The target is a helix-hairpin-helix DNA-binding motif class 1 domain-containing protein from Thioalkalivibrio.

Target sequence: MALGLSLGSPVTAGEQVPVNVNSAPLEELVTLSNVGEVTARAILEHREEHGDFESVQALTEVSGIGERTVEMNLDRIELE

Starting nanobody, numbered sequentially along the chain: EVQLVESGGGLVQPGRSLTLSCAASGFTIDGYLAGWYRQAPGKQRELVAAIGRRNAFYADSVKGRFTISRDNAKNSIYLQMNSLRPEDTALYYCAISSQPGGFLSGSGGFDYWGQGTQVTVSS

In silico complex, binder last:
């Protein structure tokens, strides 16, 4: 028998809350791992200057966000 | 008895394509983070691509050339490698993590690794 349990939307234990990087306010952005206030403000500035992020990959264009940060948050990041 | 079995490696010429497969058994991969890593001789193991429930992510060195995908019906993960270069030569590992954030650090989640499949890109 597989060890893992099936993941479902109503289950809150063990499931991370998604963050929409194209619409979330500062307060939600700072909940991302390795993203503090400075980096979260950089996300907001990027949205203003370049528009919506078109991919998870595009987050690495933000100062303070590298490959490790994106991979740590991979299942939390939403674009829509 | 979780097992990950990589296949599809080999010797190819630069500019060619190769598809790596990773078949999982002993648990269902749906809902877990999965990834491909590689290690060249004398270098540290590095992430190549990762895929979760919603998103995929690629190392800068492979963006636009490699595609990670998942087939839940076959309980398998794939890496399509296009436009291969000599610097892509490495032992490629499939990996599965039950927890976000534990995947890179090896922290306390269920982290499973395959034995690796060799990819050699040479003239």
């Amino acid at each position: 028998m597989a060890l893992g349990l099936s993941l479902g939307s109503p289950v809150t234990a063990g499931e991370q809350v998604p963050v929409n990087v194209n619409s979330a306010p500062l307060e939600e952005l700072v909940t991302l791992s390795n993203v503090g206030e400075v980096t979260a403000r950089a996300i907001l500035e990027h949205r203003e200057e370049h528009g919506d992020f078109e991919s998870v990959q595009a987050l690495t264009e933000v100062s303070g966000i590298g490959e490790r940060t994106v991979e740590m948050n991979l299942d939390r990041i939403e674009l829509e | 008895e979780v097992q990950l079995v990589e296949s599809g490696g080999g010797l190819v010429q630069p500019g060619r394509s190769l598809t790596l497969s990773c078949a999982a058994s002993g648990f269902t991969i749906d809902g877990y983070l999965a990834g491909w890593y590689r290690q060249a001789p004398g270098k540290q193991r590095e992430l190549v691509a990762a895929i979760g429930r919603r998103n995929a992510f690629y190392a800068d060195s492979v963006k636009g050339r490699f595609t990670i995908s998942r087939d839940n019906a076959k309980n398998s993960i794939y890496l399509q490698m296009n436009s291969l270069r000599p610097e892509d030569t490495a032992l490629y590992y499939c990996a599965i993590s039950s927890q976000p954030g534990g995947f890179l650090s090896g922290s306390g989640g269920f982290d499973y690794w395959g034995q690796g499949t060799q990819v050699t890109v040479s003239s």

All structures and effects on binding described here come from computation, and none has been measured.

The first variant changes the nanobody's alanine 50, arginine 53 and alanine 59, all in CDR2, to tyrosine, and predicted affinity decreases. In the starting design, Ala50 grazes target Leu74, Ala59 grazes target Glu67, and the Arg53 backbone hydrogen-bonds to target Asp75. The variant has no reliable pose. Three large rings may crowd the interface, but their effects can't be separated. The starting design remains the incumbent, the best so far and the parent of the next variant.

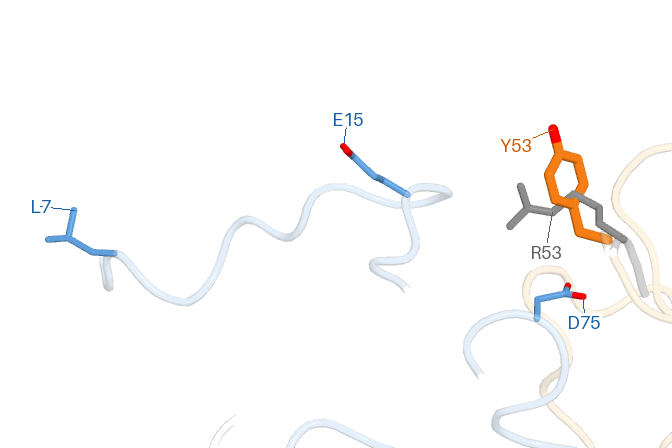
Arginine 53 to tyrosine, with the old side chain in gray, the new one in orange, and target Leu7, Glu15 and Asp75 in blue. The close-ups each come from a single predicted structure, whose polar contacts are dashed; a bond that most other predictions lack is treated as absent in the text.

Glycine 52 to leucine, arginine 54 to serine and phenylalanine 57 to tryptophan, again in CDR2, together score about level with the incumbent. The pose shifts, and Leu52 packs against target Leu74 and Asp75, which glycine only brushes. Ser54 gives up a salt bridge to target Glu78. Trp57 keeps the packing against target Gln57 and Glu67 and hydrogen-bonds to the latter, but loses Thr60 and Val70. Gains and losses plausibly cancel, and nothing is kept.

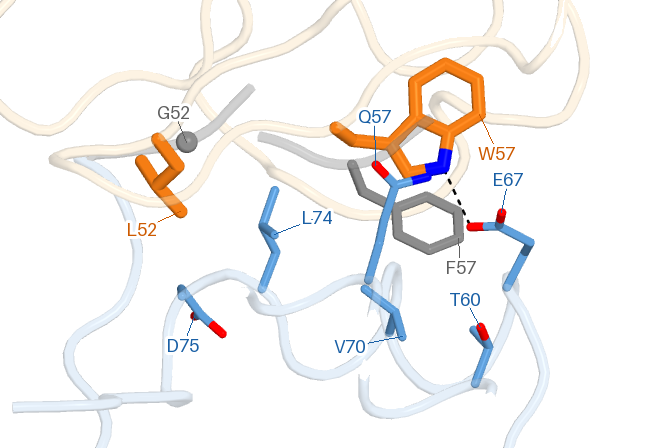
Phenylalanine 57 to tryptophan and glycine 52 to leucine, with target Gln57, Thr60, Glu67, Val70, Leu74 and Asp75.

Combining tyrosine 32 to arginine, glycine 52 to leucine and glycine 102 to alanine gives a poorer predicted binder. Neither Tyr32 in CDR1 nor Gly102 in CDR3 has a stable contact to lose, and Leu52 finds room beside target Leu74 and Asp75 in the previous variant. With no dependable pose to inspect, the contacts leave this drop unexplained.

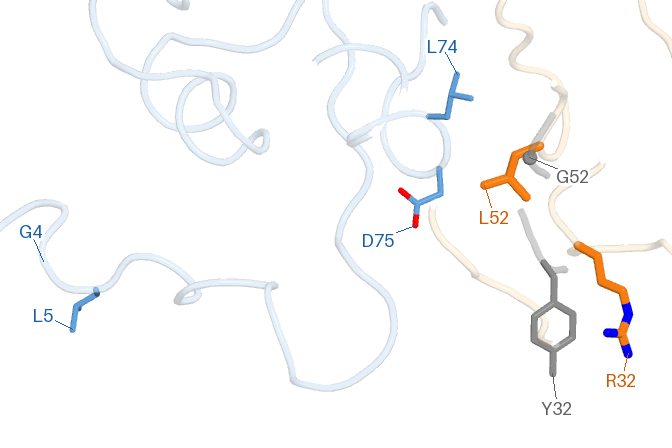
Glycine 52 to leucine and tyrosine 32 to arginine, with target Gly4, Leu5, Leu74 and Asp75.

With tyrosine 32 to arginine, leucine 33 to phenylalanine and phenylalanine 110 to tyrosine, predicted affinity increases. In CDR1, Arg32 makes no lasting contact, while Phe33 extends leucine's packing on target Leu74 to Asp75 as well. In CDR3, position 110 goes from no steady contact to packing against target Glu71 and hydrogen-bonding to it, a natural job for a hydroxyl near a carboxylate.

The pose also shifts: framework Tyr37 gains a hydrogen bond to target Glu71, binder Ala50 packs against that same glutamate, and binder Arg54 meets target Asp75. The contacts point to positions 33 and 110, though this variant isolates neither. All three mutations carry into the new incumbent.

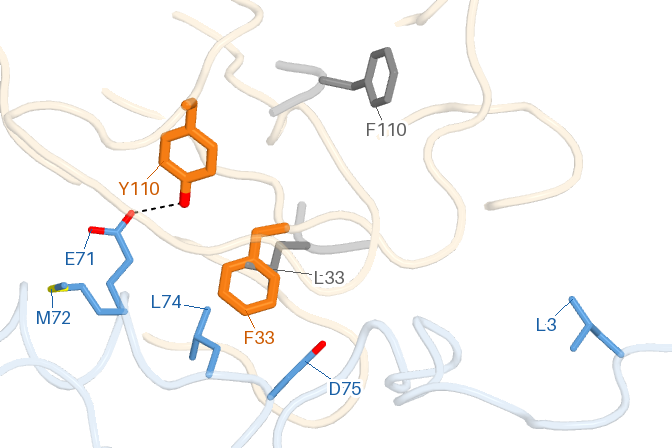
Leucine 33 to phenylalanine and phenylalanine 110 to tyrosine, with target Leu3, Glu71, Met72, Leu74 and Asp75.

Glycine 52 to tyrosine, on its own, is computed to be strongly unfavorable. Gly52 lies just within reach of target Leu74 and Asp75, and the variant can't be placed with confidence. A rigid ring probably needs more room than this pose offers, even though leucine fits in an earlier, shifted pose.

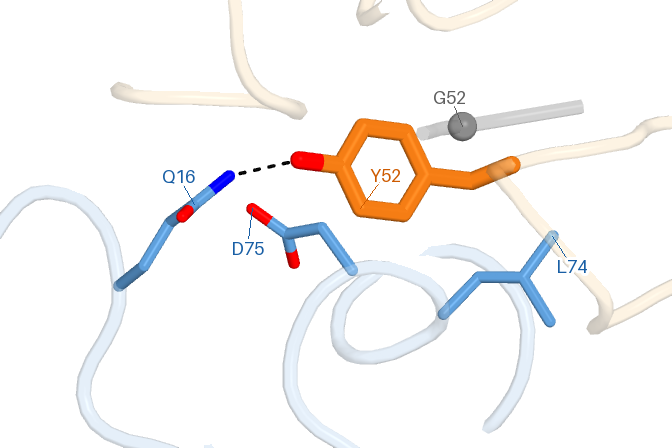
Glycine 52 to tyrosine, beside target Gln16, Leu74 and Asp75.

A variant carrying phenylalanine 33 to lysine, tyrosine 58 to glutamine and tyrosine 110 to arginine scores below the incumbent. Lys33 trades packing on target Leu74 and Asp75 for hydrogen bonds to the backbone of Glu71 and Met72. In CDR2, position 58 loses its backbone hydrogen bond to target Gln57, and in CDR3 Arg110 finds no stable partner. Binder Tyr37 and Ala50 also let go of target Glu71, although the Leu104 backbone gains a hydrogen bond to it. Positive charge near this acidic patch apparently doesn't make up for the lost contacts.

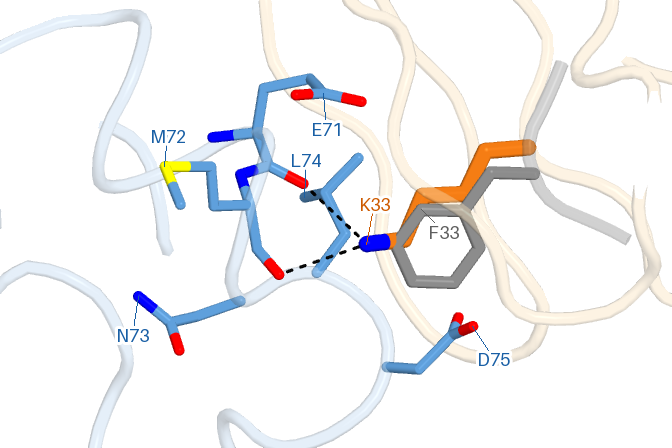
Phenylalanine 33 to lysine, with target residues Glu71 through Asp75.

Mutating alanine 56 to threonine, serine 107 to glutamate and tyrosine 110 to phenylalanine makes predicted affinity decrease sharply. No trustworthy pose emerges. In the incumbent, Ala56 in CDR2 skims target Gln57 and Leu74, and Ser107 in CDR3 skims target Arg68. Phe110 can't supply tyrosine's hydrogen bond to target Glu71, which makes it a suspect, but the other mutations may contribute.

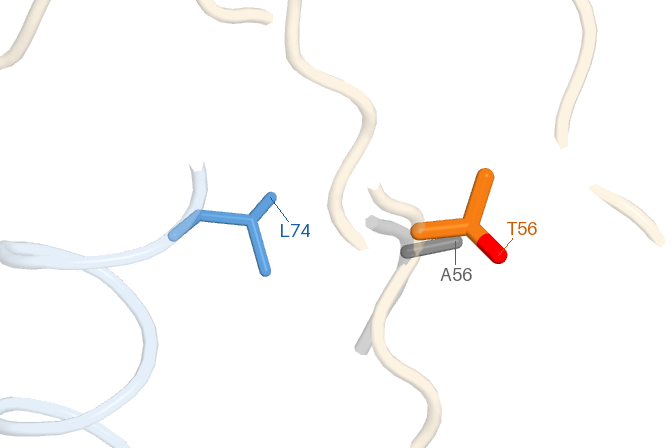
Alanine 56 to threonine, next to target Leu74.

Isoleucine 51 to phenylalanine, alanine 56 to leucine and phenylalanine 57 to serine yield a much poorer predicted binder. Ile51 and Ala56 have only marginal contact with target Leu74, whereas Phe57 lies across target Gln57, Thr60, Glu67 and Val70. Serine likely leaves that surface uncovered while the other mutations add bulk to CDR2, though there is no reliable pose to confirm it.

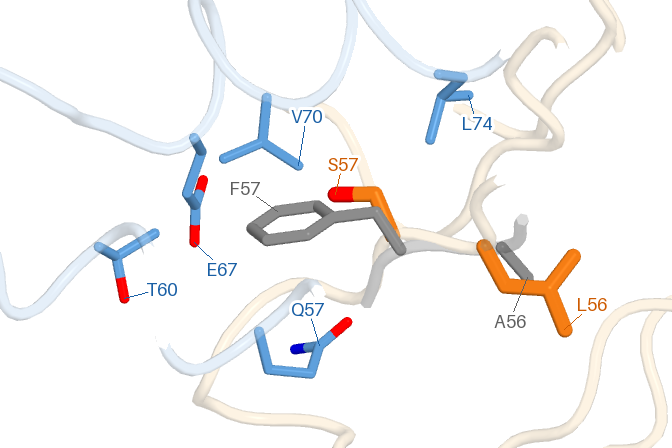
Phenylalanine 57 to serine and alanine 56 to leucine, laid onto the earlier design's pose, with target Gln57, Thr60, Glu67, Val70 and Leu74.

Phenylalanine 57 to isoleucine, on its own, scores far above the incumbent. Ile57 retains target Gln57, Glu67 and Val70, gives up Thr60, and reaches Glu71 and Leu74. Elsewhere, binder Arg54 stops packing against target Asp75. The branched aliphatic side chain seems to fit the nonpolar surface of target Val70 and Leu74 better than a flat ring does. This variant becomes the incumbent.

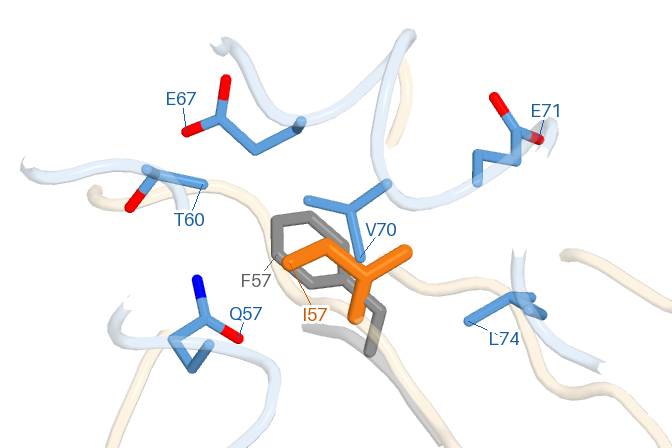
Phenylalanine 57 to isoleucine, among target Gln57, Thr60, Glu67, Val70, Glu71 and Leu74.

The combination of glycine 52 to tyrosine, serine 98 to threonine and glycine 102 to alanine is computed to be very unfavorable. The pose becomes uncertain. Ser98 and Gly102 in CDR3 have no persistent contacts in the incumbent, so crowding by Tyr52 near target Leu74 and Asp75 is the simplest reading, given that mutation's earlier result alone.

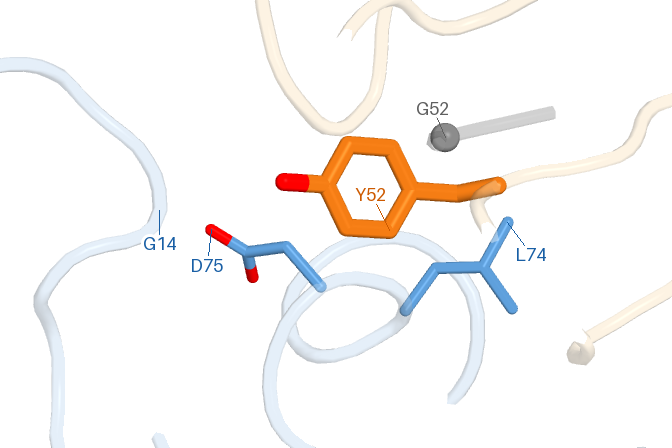
Glycine 52 to tyrosine, with target Gly14, Leu74 and Asp75.

Glycine 109 to alanine leaves predicted affinity essentially unchanged. Either residue at this CDR3 position only brushes target Arg68, so the added methyl appears to be tolerated without contributing anything. The incumbent keeps its glycine.

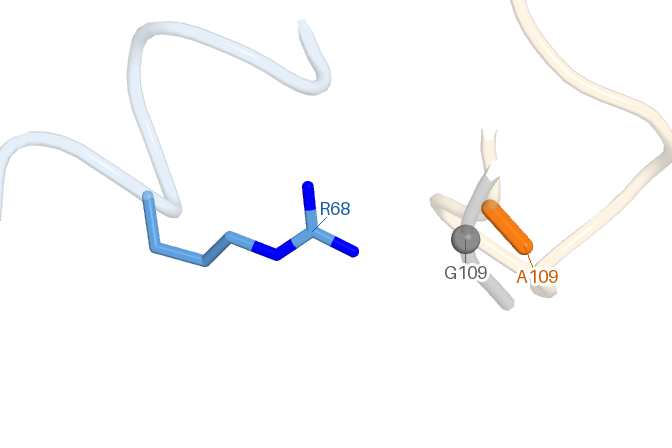
Glycine 109 to alanine, near target Arg68.

Changing glycine 52 to lysine produces a far poorer predicted binder. Target Asp75 is close enough to suggest a salt bridge, but the variant has no convincing pose. Fitting a long, charged side chain beside target Leu74 may cost more than the attraction returns.

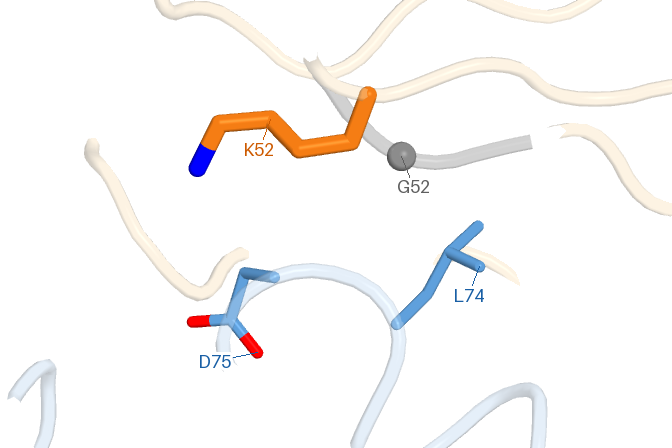
Glycine 52 to lysine, beside target Leu74 and Asp75.

With tyrosine 110 to phenylalanine alone, predicted affinity decreases steeply. The mutation removes just the hydroxyl that hydrogen-bonds to target Glu71, and the complex is no longer modelled with confidence. The starting design does adopt a pose with Phe110, so the dependence on this bond probably belongs to the incumbent's shifted arrangement around Glu71.

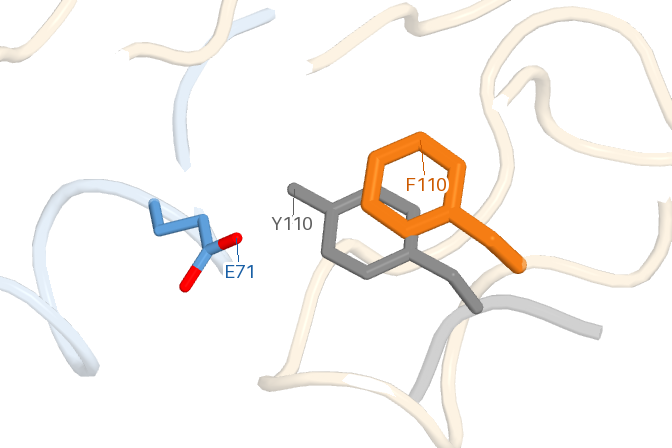
Tyrosine 110 to phenylalanine, with target Glu71.

Isoleucine 57 to leucine scores far below the incumbent. Leu57 still packs against target Gln57, Glu67, Val70 and Glu71, but no longer against Leu74. These side chains are isomers of similar hydrophobicity, so shape is the likely cause: branching at the beta carbon appears to put a nonpolar group where target Leu74 can meet it.

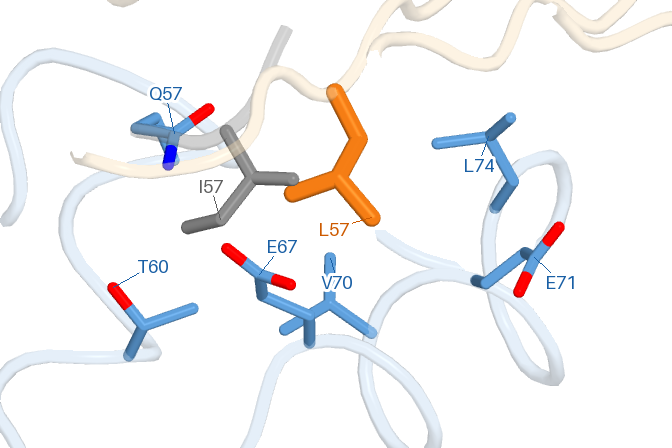
Isoleucine 57 to leucine, among target Gln57, Thr60, Glu67, Val70, Glu71 and Leu74.

Taking glycine 52, isoleucine 57 and tyrosine 110 all to phenylalanine is computed to be highly unfavorable. There is no dependable pose, but earlier variants suggest a liability for each: a ring crowded against target Leu74 and Asp75, loss of isoleucine's packing on Glu71 and Leu74, and loss of the hydrogen bond to Glu71.

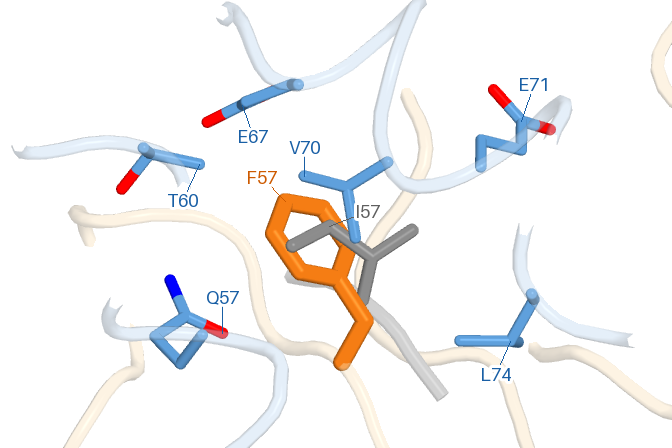
Isoleucine 57 to phenylalanine, with target Gln57, Thr60, Glu67, Val70, Glu71 and Leu74.

Glycine 101 to proline makes a poorer predicted binder. Gly101 lightly touches target Gly14 and Asp75, whereas Pro101 packs against target Glu71. Further along CDR3, however, Phe103 loses its own packing on Glu71, and the Gly108 backbone loses a hydrogen bond to target Arg68. Proline's restricted backbone may reshape the loop, gaining a local contact at the expense of others.

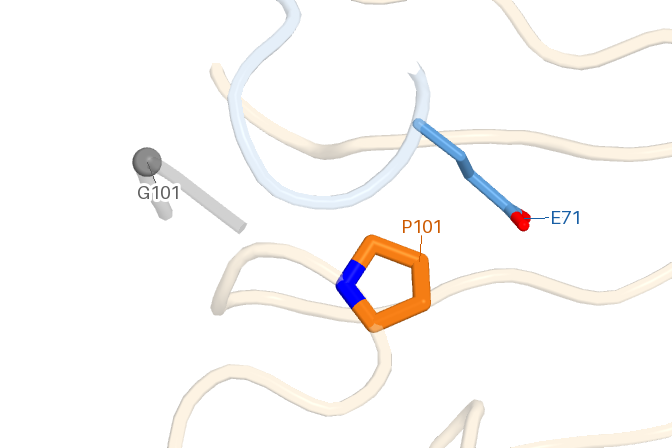
Glycine 101 to proline near target Glu71, with the old binder laid onto the new pose.

After alanine 50 to tyrosine, arginine 53 to lysine and isoleucine 57 to glutamate, predicted affinity decreases greatly. In the incumbent, Ala50 rests against target Glu71, and Arg53 holds target Asp75 through packing, a salt bridge and a backbone hydrogen bond. Tyr50 may be too large, and Glu57 would bring negative charge to a patch flanked by target Glu67 and Glu71. Without a reliable pose or separate tests, both ideas remain inferences.

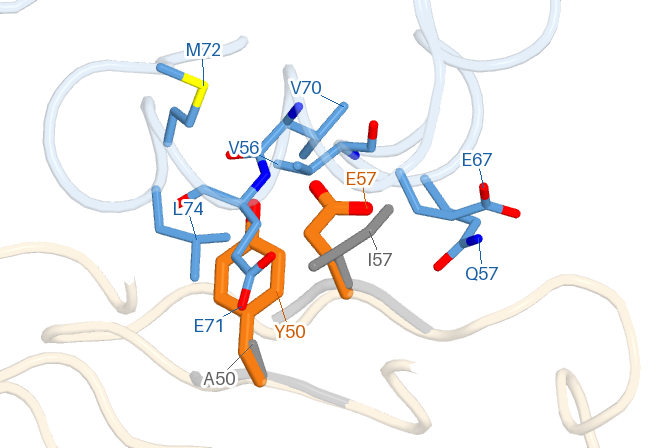
Isoleucine 57 to glutamate and alanine 50 to tyrosine, laid onto the earlier design's pose, with target residues including Glu67, Val70, Glu71 and Leu74.

The isoleucine 57 to threonine variant scores far below the incumbent. Threonine keeps the beta branch but is shorter and polar, and no well-defined pose results. It probably can't reproduce isoleucine's packing against target Val70 and Leu74, which suggests that branching needs size and hydrophobicity to go with it.

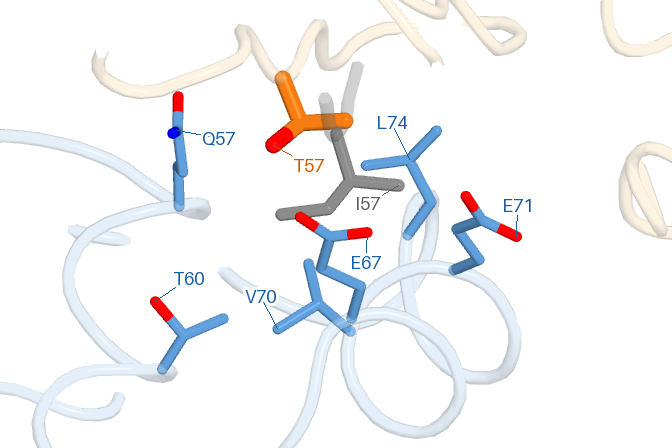
Isoleucine 57 to threonine, among target Gln57, Thr60, Glu67, Val70, Glu71 and Leu74.

The best design overall carries tyrosine 32 to arginine, leucine 33 to phenylalanine, phenylalanine 57 to isoleucine and phenylalanine 110 to tyrosine. It is a far better predicted binder than the start, with a confidently modelled interface.

Final sequence: EVQLVESGGGLVQPGRSLTLSCAASGFTIDGRFAGWYRQAPGKQRELVAAIGRRNAIYADSVKGRFTISRDNAKNSIYLQMNSLRPEDTALYYCAISSQPGGFLSGSGGYDYWGQGTQVTVSS

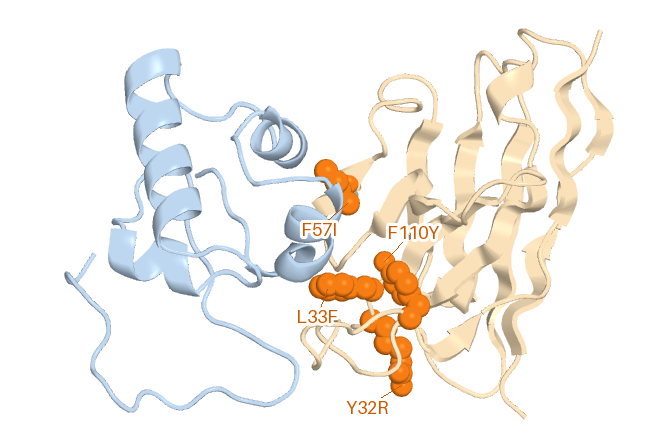
The whole final complex, with the target in pale blue, the binder in pale orange, and side chains that differ from the start as orange spheres.

Against this mostly helical site, the predictions favor a binder that covers target Val70 and Leu74 with closely fitted nonpolar groups and gives target Glu71 hydrogen-bond donors. The clearest preferences are isoleucine at binder position 57, ahead of phenylalanine, leucine and threonine, and tyrosine with its hydroxyl at 110. Binder Tyr37 also hydrogen-bonds to Glu71, while Leu47, Ala50 and Phe103 pack around it. An aromatic at 33 covers target Leu74 and Asp75, though its benefit is never isolated, and Arg32 may simply be a passenger.

Around that core, binder Arg53 pairs with target Asp75, and Asn55 hydrogen-bonds to the target backbone at Leu74 and Ile77. The backbones of binder Tyr58, Asp60 and Gly108 engage target Gln57, Glu67 and Arg68, respectively. The predictions favor keeping glycine at 52 and 101, and they argue against an aromatic or lysine at 52, proline at 101, polar residues at 57, and trading the rings at 33 and 110 for positive charges just because the nearby surface is acidic.